The target was a type II toxin-antitoxin system RelE/ParE family toxin from Euryarchaeota.

Target sequence: MTFRILINRKALESIRSLSEKGRRIVMEQLKTLQEDPYPDNGSDKERLHGREDTYRLHTSRTFTAFYRIHEPEKEVHVLAVMTIGQARKRYGWF

Starting minibinder sequence: MSSEFRKRLEEFLEEVKELAKKNGADSMFTEAEELAKRYGWPEDEFFREHGARVAQVIFAYSQ

Predicted structure:
Amino acid sequence: MTFRILINRKALESIRSLSEKGRRIVMEQLKTLQEDPYPDNGSDKERLHGREDTYRLHTSRTFTAFYRIHEPEKEVHVLAVMTIGQARKRYGWF
Amino acid sequence: MSSEFRKRLEEFLEEVKELAKKNGADSMFTEAEELAKRYGWPEDEFFREHGARVAQVIFAYSQ
Repeated sequence: MTFRILINRKALESIRSLSEKGRRIVMEQLKTLQEDPYPDNGSDKERLHGREDTYRLHTSRTFTAFYRIHEPEKEVHVLAVMTIGQARKRYGWF
Repeated sequence: MSSEFRKRLEEFLEEVKELAKKNGADSMFTEAEELAKRYGWPEDEFFREHGARVAQVIFAYSQ
């Protein structure tokens, strides 16, 4: 079972702005969504409160990726990538 | 987009696909940037316009 990973333009620009090490970390973590984009107990994946189809992936305590799952199409749409500090400042999440 | 550019873009994407089969997704963005440089494209403009398609190929074919 696999999902196709689609990265929107803004998220891609964020990935390109990272250091080479950061890009490697983010790309490796996003790859894992192909096999299983849904959260489970103890996972780095979390469904966002108040949004039915939107999730975040906490990558190695450094980055957060926001994504939406389109189950009928078997697609994961990556909407934004940012540091955990940026996510906390912009959205107030802890 | 010119017919010549479209042909070169398809050649580029085919090369990205072949590289991805040999590499993990973690290295492929760097590999794709190096390849675009060899194609002579201005990298920032190229990836702004075509980067989503490049990423799609990377994830579809990478180890």

All structures and outcomes here were predicted rather than measured, and real binding may differ.

## Round 1: position 47

The first replacement changed the binder's phenylalanine 47 to proline in helix 3, where the aromatic ring had rested against the target's Arg16. By the score, the variant was far inferior to the starting design, which remained the baseline. No reliable complex was predicted. Proline lacks a backbone amide hydrogen, so it probably disturbed the helix as well as removing the ring.

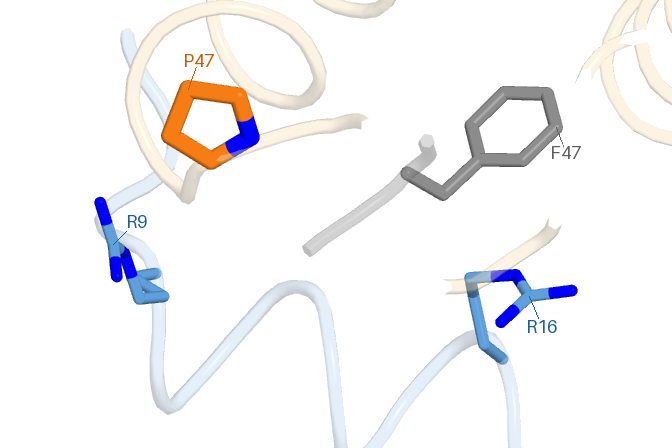
Phenylalanine 47 (gray) to proline (orange), overlaid on the earlier pose, with target Arg9 and Arg16 in blue. Throughout, dashed lines are the polar contacts of just the one model drawn; the text counts only contacts that most of the models share.

## Round 2: position 52

Further along helix 3, alanine 52 was changed to glutamate. Its methyl group had only grazed the target's Ile7 and Leu12. This design was superior by the score and became the baseline. Glu52 lay against target Asn8 and Arg9 and formed a hydrogen bond to the Arg9 backbone. The longer side chain apparently brought an acceptor to a site that alanine could not use.

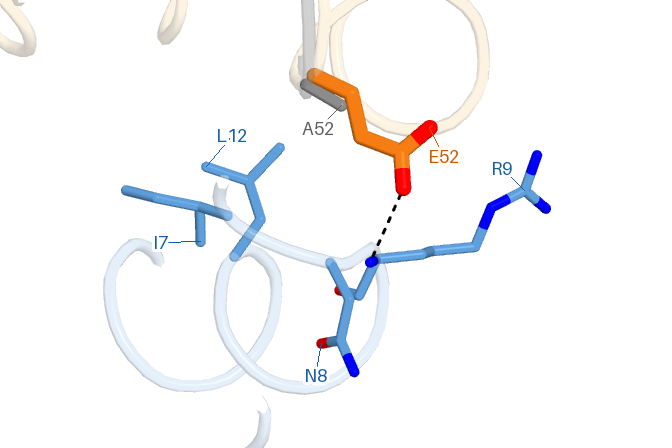
Alanine 52 to glutamate, with target Ile7, Asn8, Arg9 and Leu12.

## Round 3: positions 33 and 58

Glutamate 33 to asparagine in helix 2 was paired with isoleucine 58 to proline in helix 3. The glutamate had formed salt bridges with target Arg16 and Arg23, while the isoleucine had brushed target Met27. The pair scored as far inferior to the baseline and could not be placed with confidence. Either the lost charge or a helix distorted by proline could have been responsible.

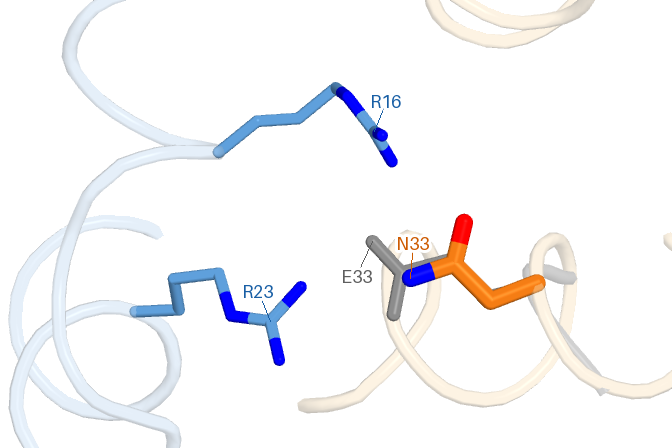
Glutamate 33 to asparagine, overlaid on the earlier pose, with target Arg16 and Arg23.

## Round 4: positions 26 and 47

This round combined aspartate 26 to tyrosine with phenylalanine 47 to tryptophan. The aspartate, in helix 2, had made a salt bridge with target Arg24 while lying near the like charge of target Glu28; the phenylalanine had leaned on target Arg16. The result was inferior by the score, and the baseline stood.

Tyr26 lay against target Arg24 and Glu28, and Trp47 still met Arg16. Elsewhere, binder Ala25 lost its contact with target Lys31, and binder Asp44 lost its salt bridge to Arg16. The added bulk may have shifted the binder slightly.

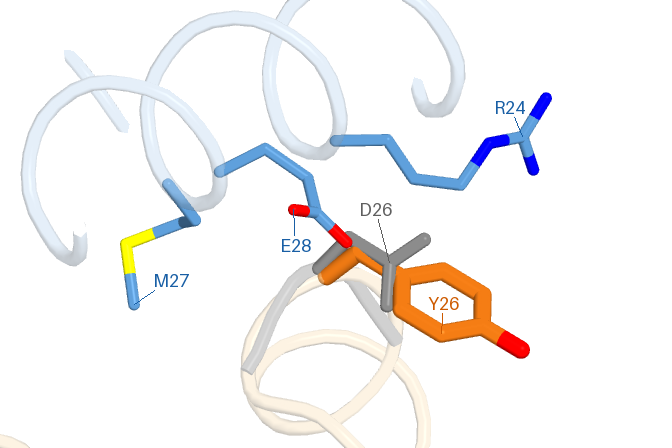
Aspartate 26 to tyrosine, with target Arg24, Met27 and Glu28.

## Round 5: positions 29 and 56

Phenylalanine 29 to leucine in helix 2 accompanied glutamine 56 to leucine in helix 3. The ring had covered the target's nonpolar Leu12, Ile15 and Met27, and the glutamine had adjoined target Leu6. The variant proved far inferior by the score, with no dependable binding mode. Altered packing at either site was a possible cause, but the two effects could not be separated.

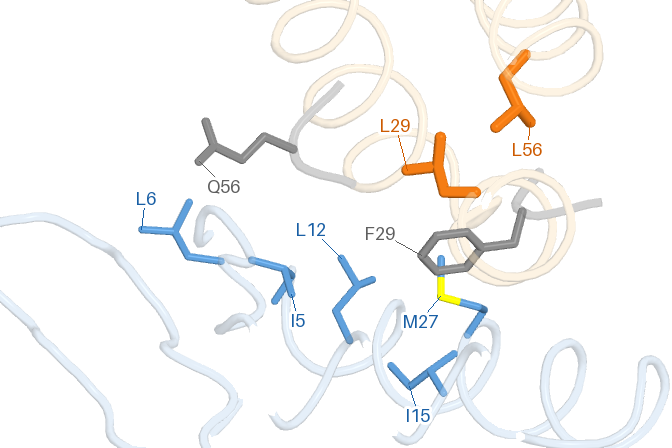
Phenylalanine 29 and glutamine 56 to leucine, overlaid on the earlier pose, with target Ile5, Leu6, Leu12, Ile15 and Met27.

## Round 6: positions 33 and 52

Next came glutamate 33 to methionine and glutamate 52 to glycine. The first acid had paired with target Arg16 and Arg23, and the second had engaged target Asn8 and Arg9. The score rated this design far inferior, and its position on the target was uncertain. Neither new residue could reproduce a carboxylate's polar interactions, which plausibly loosened both helices from the target.

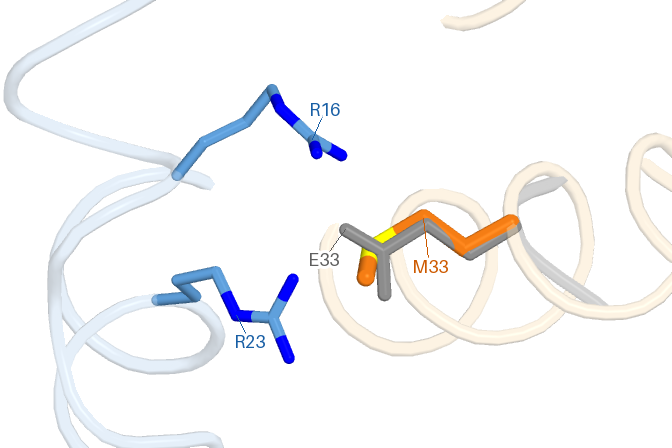
Glutamate 33 to methionine, overlaid on the earlier pose, with target Arg16 and Arg23.

## Round 7: positions 25 and 33

Helix 2 received two replacements, alanine 25 to tyrosine and glutamate 33 to tryptophan. The alanine had sat against target Lys31, and the glutamate had bridged target Arg16 and Arg23. Far inferior by the score, the variant yielded no convincing complex. Crowding by the large rings, loss of the salt bridges, or both may have been to blame.

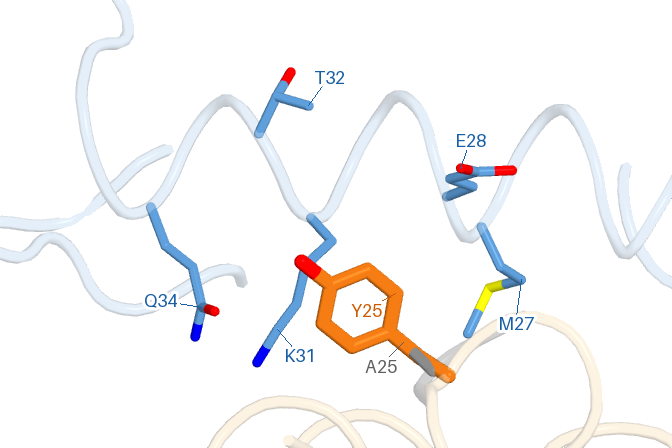
Alanine 25 to tyrosine, overlaid on the earlier pose, with target Met27, Glu28, Lys31, Thr32 and Gln34.

## Round 8: positions 44 and 59

In helix 3, aspartate 44 to tryptophan was made with phenylalanine 59 to tyrosine. The aspartate had formed a salt bridge with target Arg16. The phenylalanine had nestled among target Ile5, Ile7, Met27, Leu30 and Lys31, with a backbone hydrogen bond to Gln34.

The combination was far inferior to the baseline by the score and had no clear placement. A hydroxyl group may have been costly in such a nonpolar pocket, although the missing salt bridge was an equally reasonable explanation.

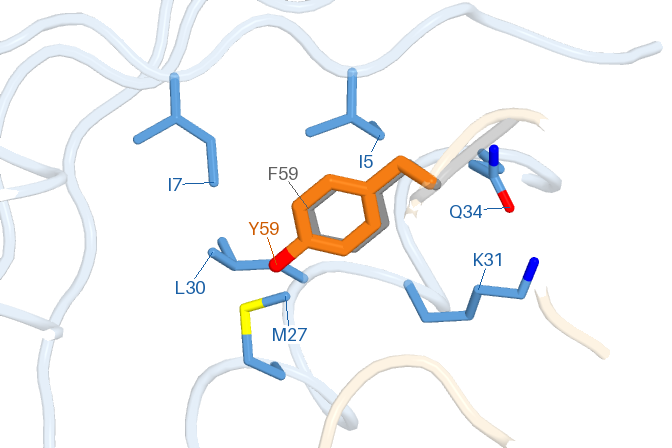
Phenylalanine 59 to tyrosine, overlaid on the earlier pose, with target Ile5, Ile7, Met27, Leu30, Lys31 and Gln34.

## Round 9: position 27

A single replacement, serine 27 to tryptophan, altered a helix 2 residue in glancing contact with target Arg24. By the score it was far inferior, and the prediction did not settle on a binding mode. The serine's slight contact did not explain so large an effect; perhaps there was no room for an indole ring.

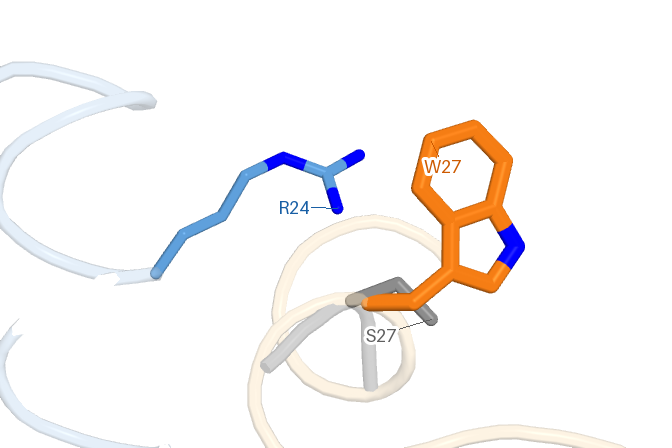
Serine 27 to tryptophan, overlaid on the earlier pose, with target Arg24.

## Round 10: position 55

Alanine 55 to glycine took a methyl group from helix 3, where it had lightly touched target Ile7. The design came out far inferior by the score and lacked a trustworthy complex. Glycine favors helices much less than alanine does, so added flexibility may have mattered more than the small contact.

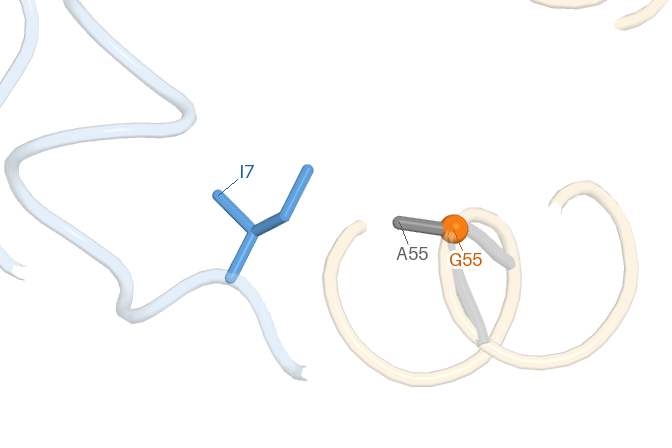
Alanine 55 to glycine, overlaid on the earlier pose, with target Ile7.

## Round 11: position 52

Glutamate 52, which lay along target Asn8 and Arg9 and bonded to the latter's backbone, was changed to isoleucine. The score placed the variant as far inferior, and no secure arrangement emerged. A branched hydrocarbon side chain cannot accept a hydrogen bond, suggesting that this site needed more than added size.

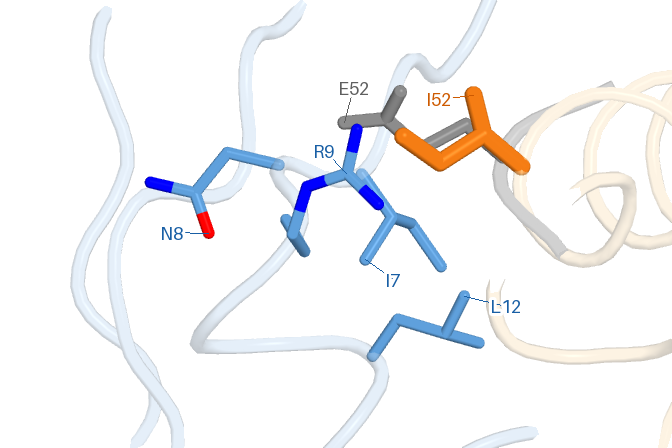
Glutamate 52 to isoleucine, with target Ile7, Asn8, Arg9 and Leu12.

## Round 12: positions 47 and 48

Neighbors in helix 3 were replaced together, phenylalanine 47 to tyrosine and arginine 48 to glycine. The ring had rested on target Arg16, and the arginine had skimmed target Arg9 and Glu13. This pair was far inferior by the score, leaving the complex unresolved. Glycine may have destabilized the helix, though an effect of the new hydroxyl could not be excluded.

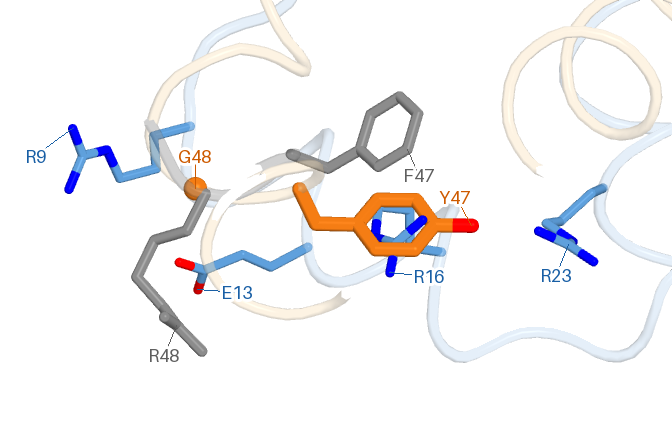
Phenylalanine 47 to tyrosine and arginine 48 to glycine, overlaid on the earlier pose, with target Arg9, Glu13, Arg16 and Arg23.

## Round 13: position 63

Glutamine 63 to glutamate added a negative charge to the binder's terminal loop, at a residue that had only just reached target Lys31. The outcome was far inferior by the score, with no reliable placement. An acid near a lysine would ordinarily seem favorable, and the contacts offered no explanation.

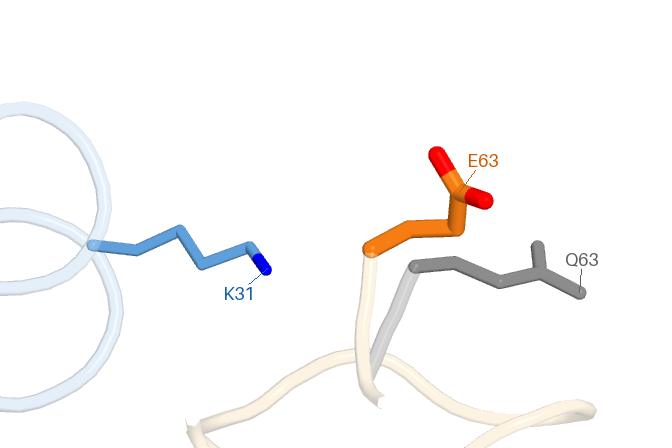
Glutamine 63 to glutamate, overlaid on the earlier pose, with target Lys31.

## Round 14: positions 49 and 51

Glutamate 49 to tryptophan and glycine 51 to methionine enlarged two residues of helix 3. The glutamate had no consistent partner on the target, and the glycine had marginal contact with target Leu12. The variant ranked far inferior by the score and gave no credible complex. Methionine may have obstructed a close approach, but its effect was not isolated.

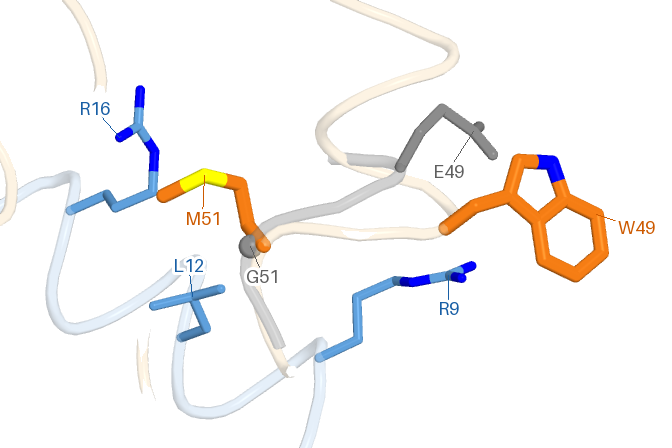
Glycine 51 to methionine and glutamate 49 to tryptophan, with target Arg9, Leu12 and Arg16.

## Round 15: position 52

Glutamate 52 to arginine reversed the charge of the residue that met target Asn8 and bonded to the Arg9 backbone. Against the baseline, it was far inferior by the score. Arg52 still touched Asn8, but both the contact and the hydrogen bond with Arg9 were gone. Loss of the acceptor, perhaps with repulsion between the arginines, was the likely reason.

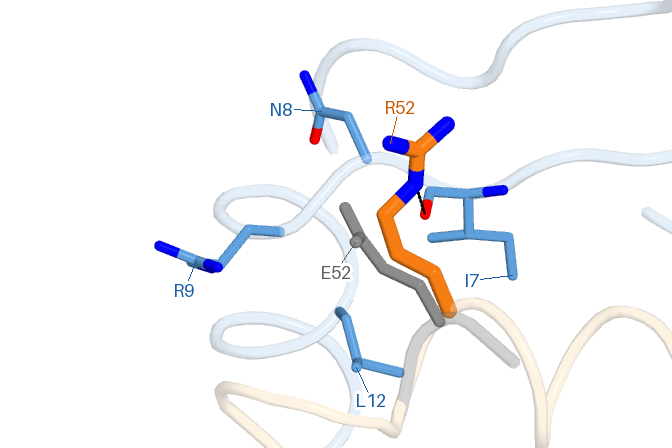
Glutamate 52 to arginine, with target Ile7, Asn8, Arg9 and Leu12.

## Round 16: positions 26 and 47

Aspartate 26 to glutamate was combined with phenylalanine 47 to tyrosine. The aspartate had paired with target Arg24 near Glu28, and the ring had lain on target Arg16. The design was far inferior by the score and could not be confidently positioned. Tyr47 had also appeared in round 12, which cast suspicion on its hydroxyl, but it was never tested alone.

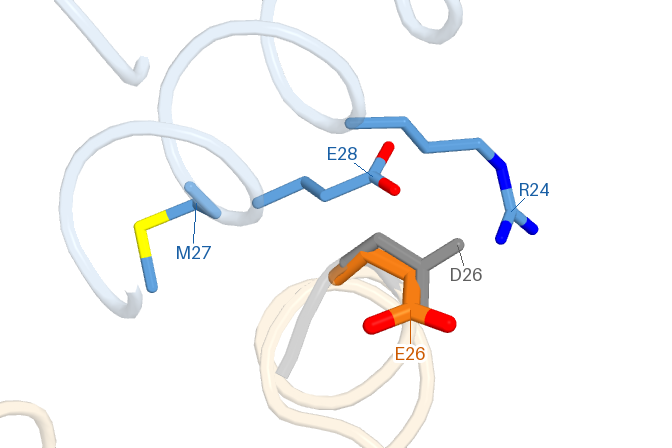
Aspartate 26 to glutamate, with target Arg24, Met27 and Glu28.

## Round 17: positions 26 and 27

Aspartate 26 to glycine and serine 27 to glutamate moved a negative charge one step along helix 2. The aspartate had bridged to target Arg24 close to Glu28, whereas the serine had merely brushed Arg24. Superior by the score, this variant became the baseline, with Glu52 retained.

Glu27 took over the salt bridge, though it too lay near target Glu28. Binder Gly26 and Ala25 formed backbone hydrogen bonds to Glu28, and Ala25 gained contact with target Met27, while binder Phe59 lost its backbone bond to target Gln34. Together the replacements may have let helix 2 sit closer.

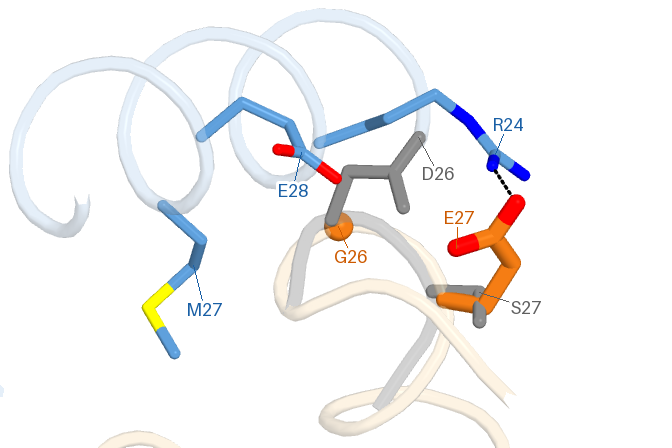
Aspartate 26 to glycine and serine 27 to glutamate, with target Arg24, Met27 and Glu28.

## Round 18: positions 29 and 43

Phenylalanine 29 to leucine was paired with glutamate 43 to valine. The ring had contacted target Leu12, Ile15, Arg16 and Met27, and the glutamate, in helix 3, had grazed Arg16. The score marked the pair as far inferior, and no firm binding mode was found. Valine's modest helix preference or the lost charge may have contributed, alone or with the smaller residue at 29.

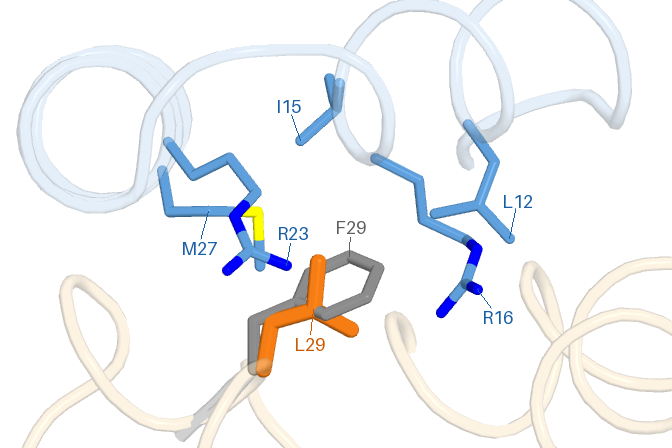
Phenylalanine 29 to leucine, overlaid on the earlier pose, with target Leu12, Ile15, Arg16, Arg23 and Met27.

## Round 19: positions 27 and 29

Glutamate 27 to alanine was paired with phenylalanine 29 to leucine. The acid had bridged to target Arg24 near Glu28, and the ring had contacted target Leu12, Ile15, Arg16 and Met27. The variant was superior by the score and replaced the baseline.

Ala27 made no lasting contact, while Leu29 lay against target Leu12, Arg16 and Arg23. Relief of repulsion from Glu28, with alanine's preference for helices, may have offset the lost salt bridge, but neither replacement could be credited alone. Leucine's presence here suggested that rounds 5 and 18 reflected its companion replacements or its surroundings.

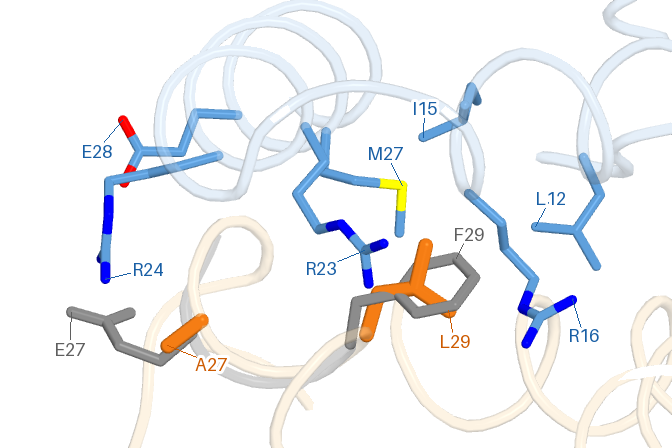
Phenylalanine 29 to leucine and glutamate 27 to alanine, with target Leu12, Ile15, Arg16, Arg23, Arg24, Met27 and Glu28.

## What the predictions favored

The best design overall came from round 19 and carried Gly26, Ala27, Leu29 and Glu52. It was far superior to the start by the score, and its interface was predicted with confidence.

Final sequence: MSSEFRKRLEEFLEEVKELAKKNGAGAMLTEAEELAKRYGWPEDEFFREHGERVAQVIFAYSQ

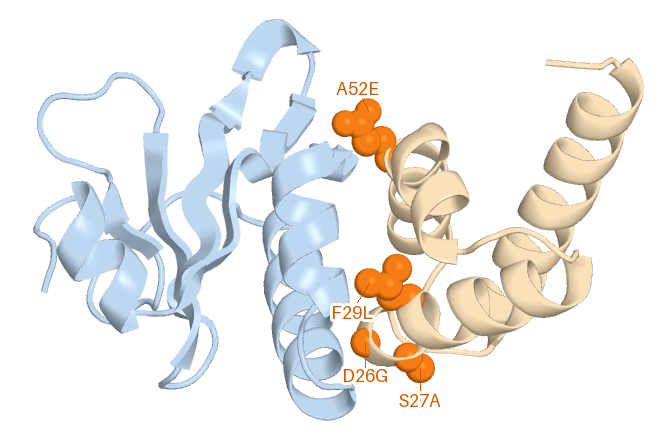
The final complex, with the target pale blue, the binder pale orange and side chains that differ from the start as orange spheres.

The predictions favored a binder that combined nonpolar packing with well-placed acids. Binder Phe59 occupied the target pocket lined by Ile5, Ile7, Met27, Leu30 and Lys31, and a hydrophobic residue at position 29 covered target Leu12. Binder Glu33 paired with target Arg16 and Arg23, while binder Asp44 and Phe47 offered Arg16 a further charge and a ring. The clearest single preference was for glutamate at 52, able to accept a hydrogen bond from the target's Arg9 backbone.

Small residues suited binder positions 25 to 27, near target Glu28 and Lys31, and alanine was preferred to glycine at 55. Binder Arg48, Gln56 and Ser62 completed the interface at target Arg9, Leu6 and Lys31, respectively.

The predictions disfavored proline in helix 3, tryptophan at 27, isoleucine or arginine at 52, and glutamate at 63. They also argued against removing the acids at 33 and 44 or enlarging the residues at 25, 47, 51 and 59, although that evidence came only from paired replacements.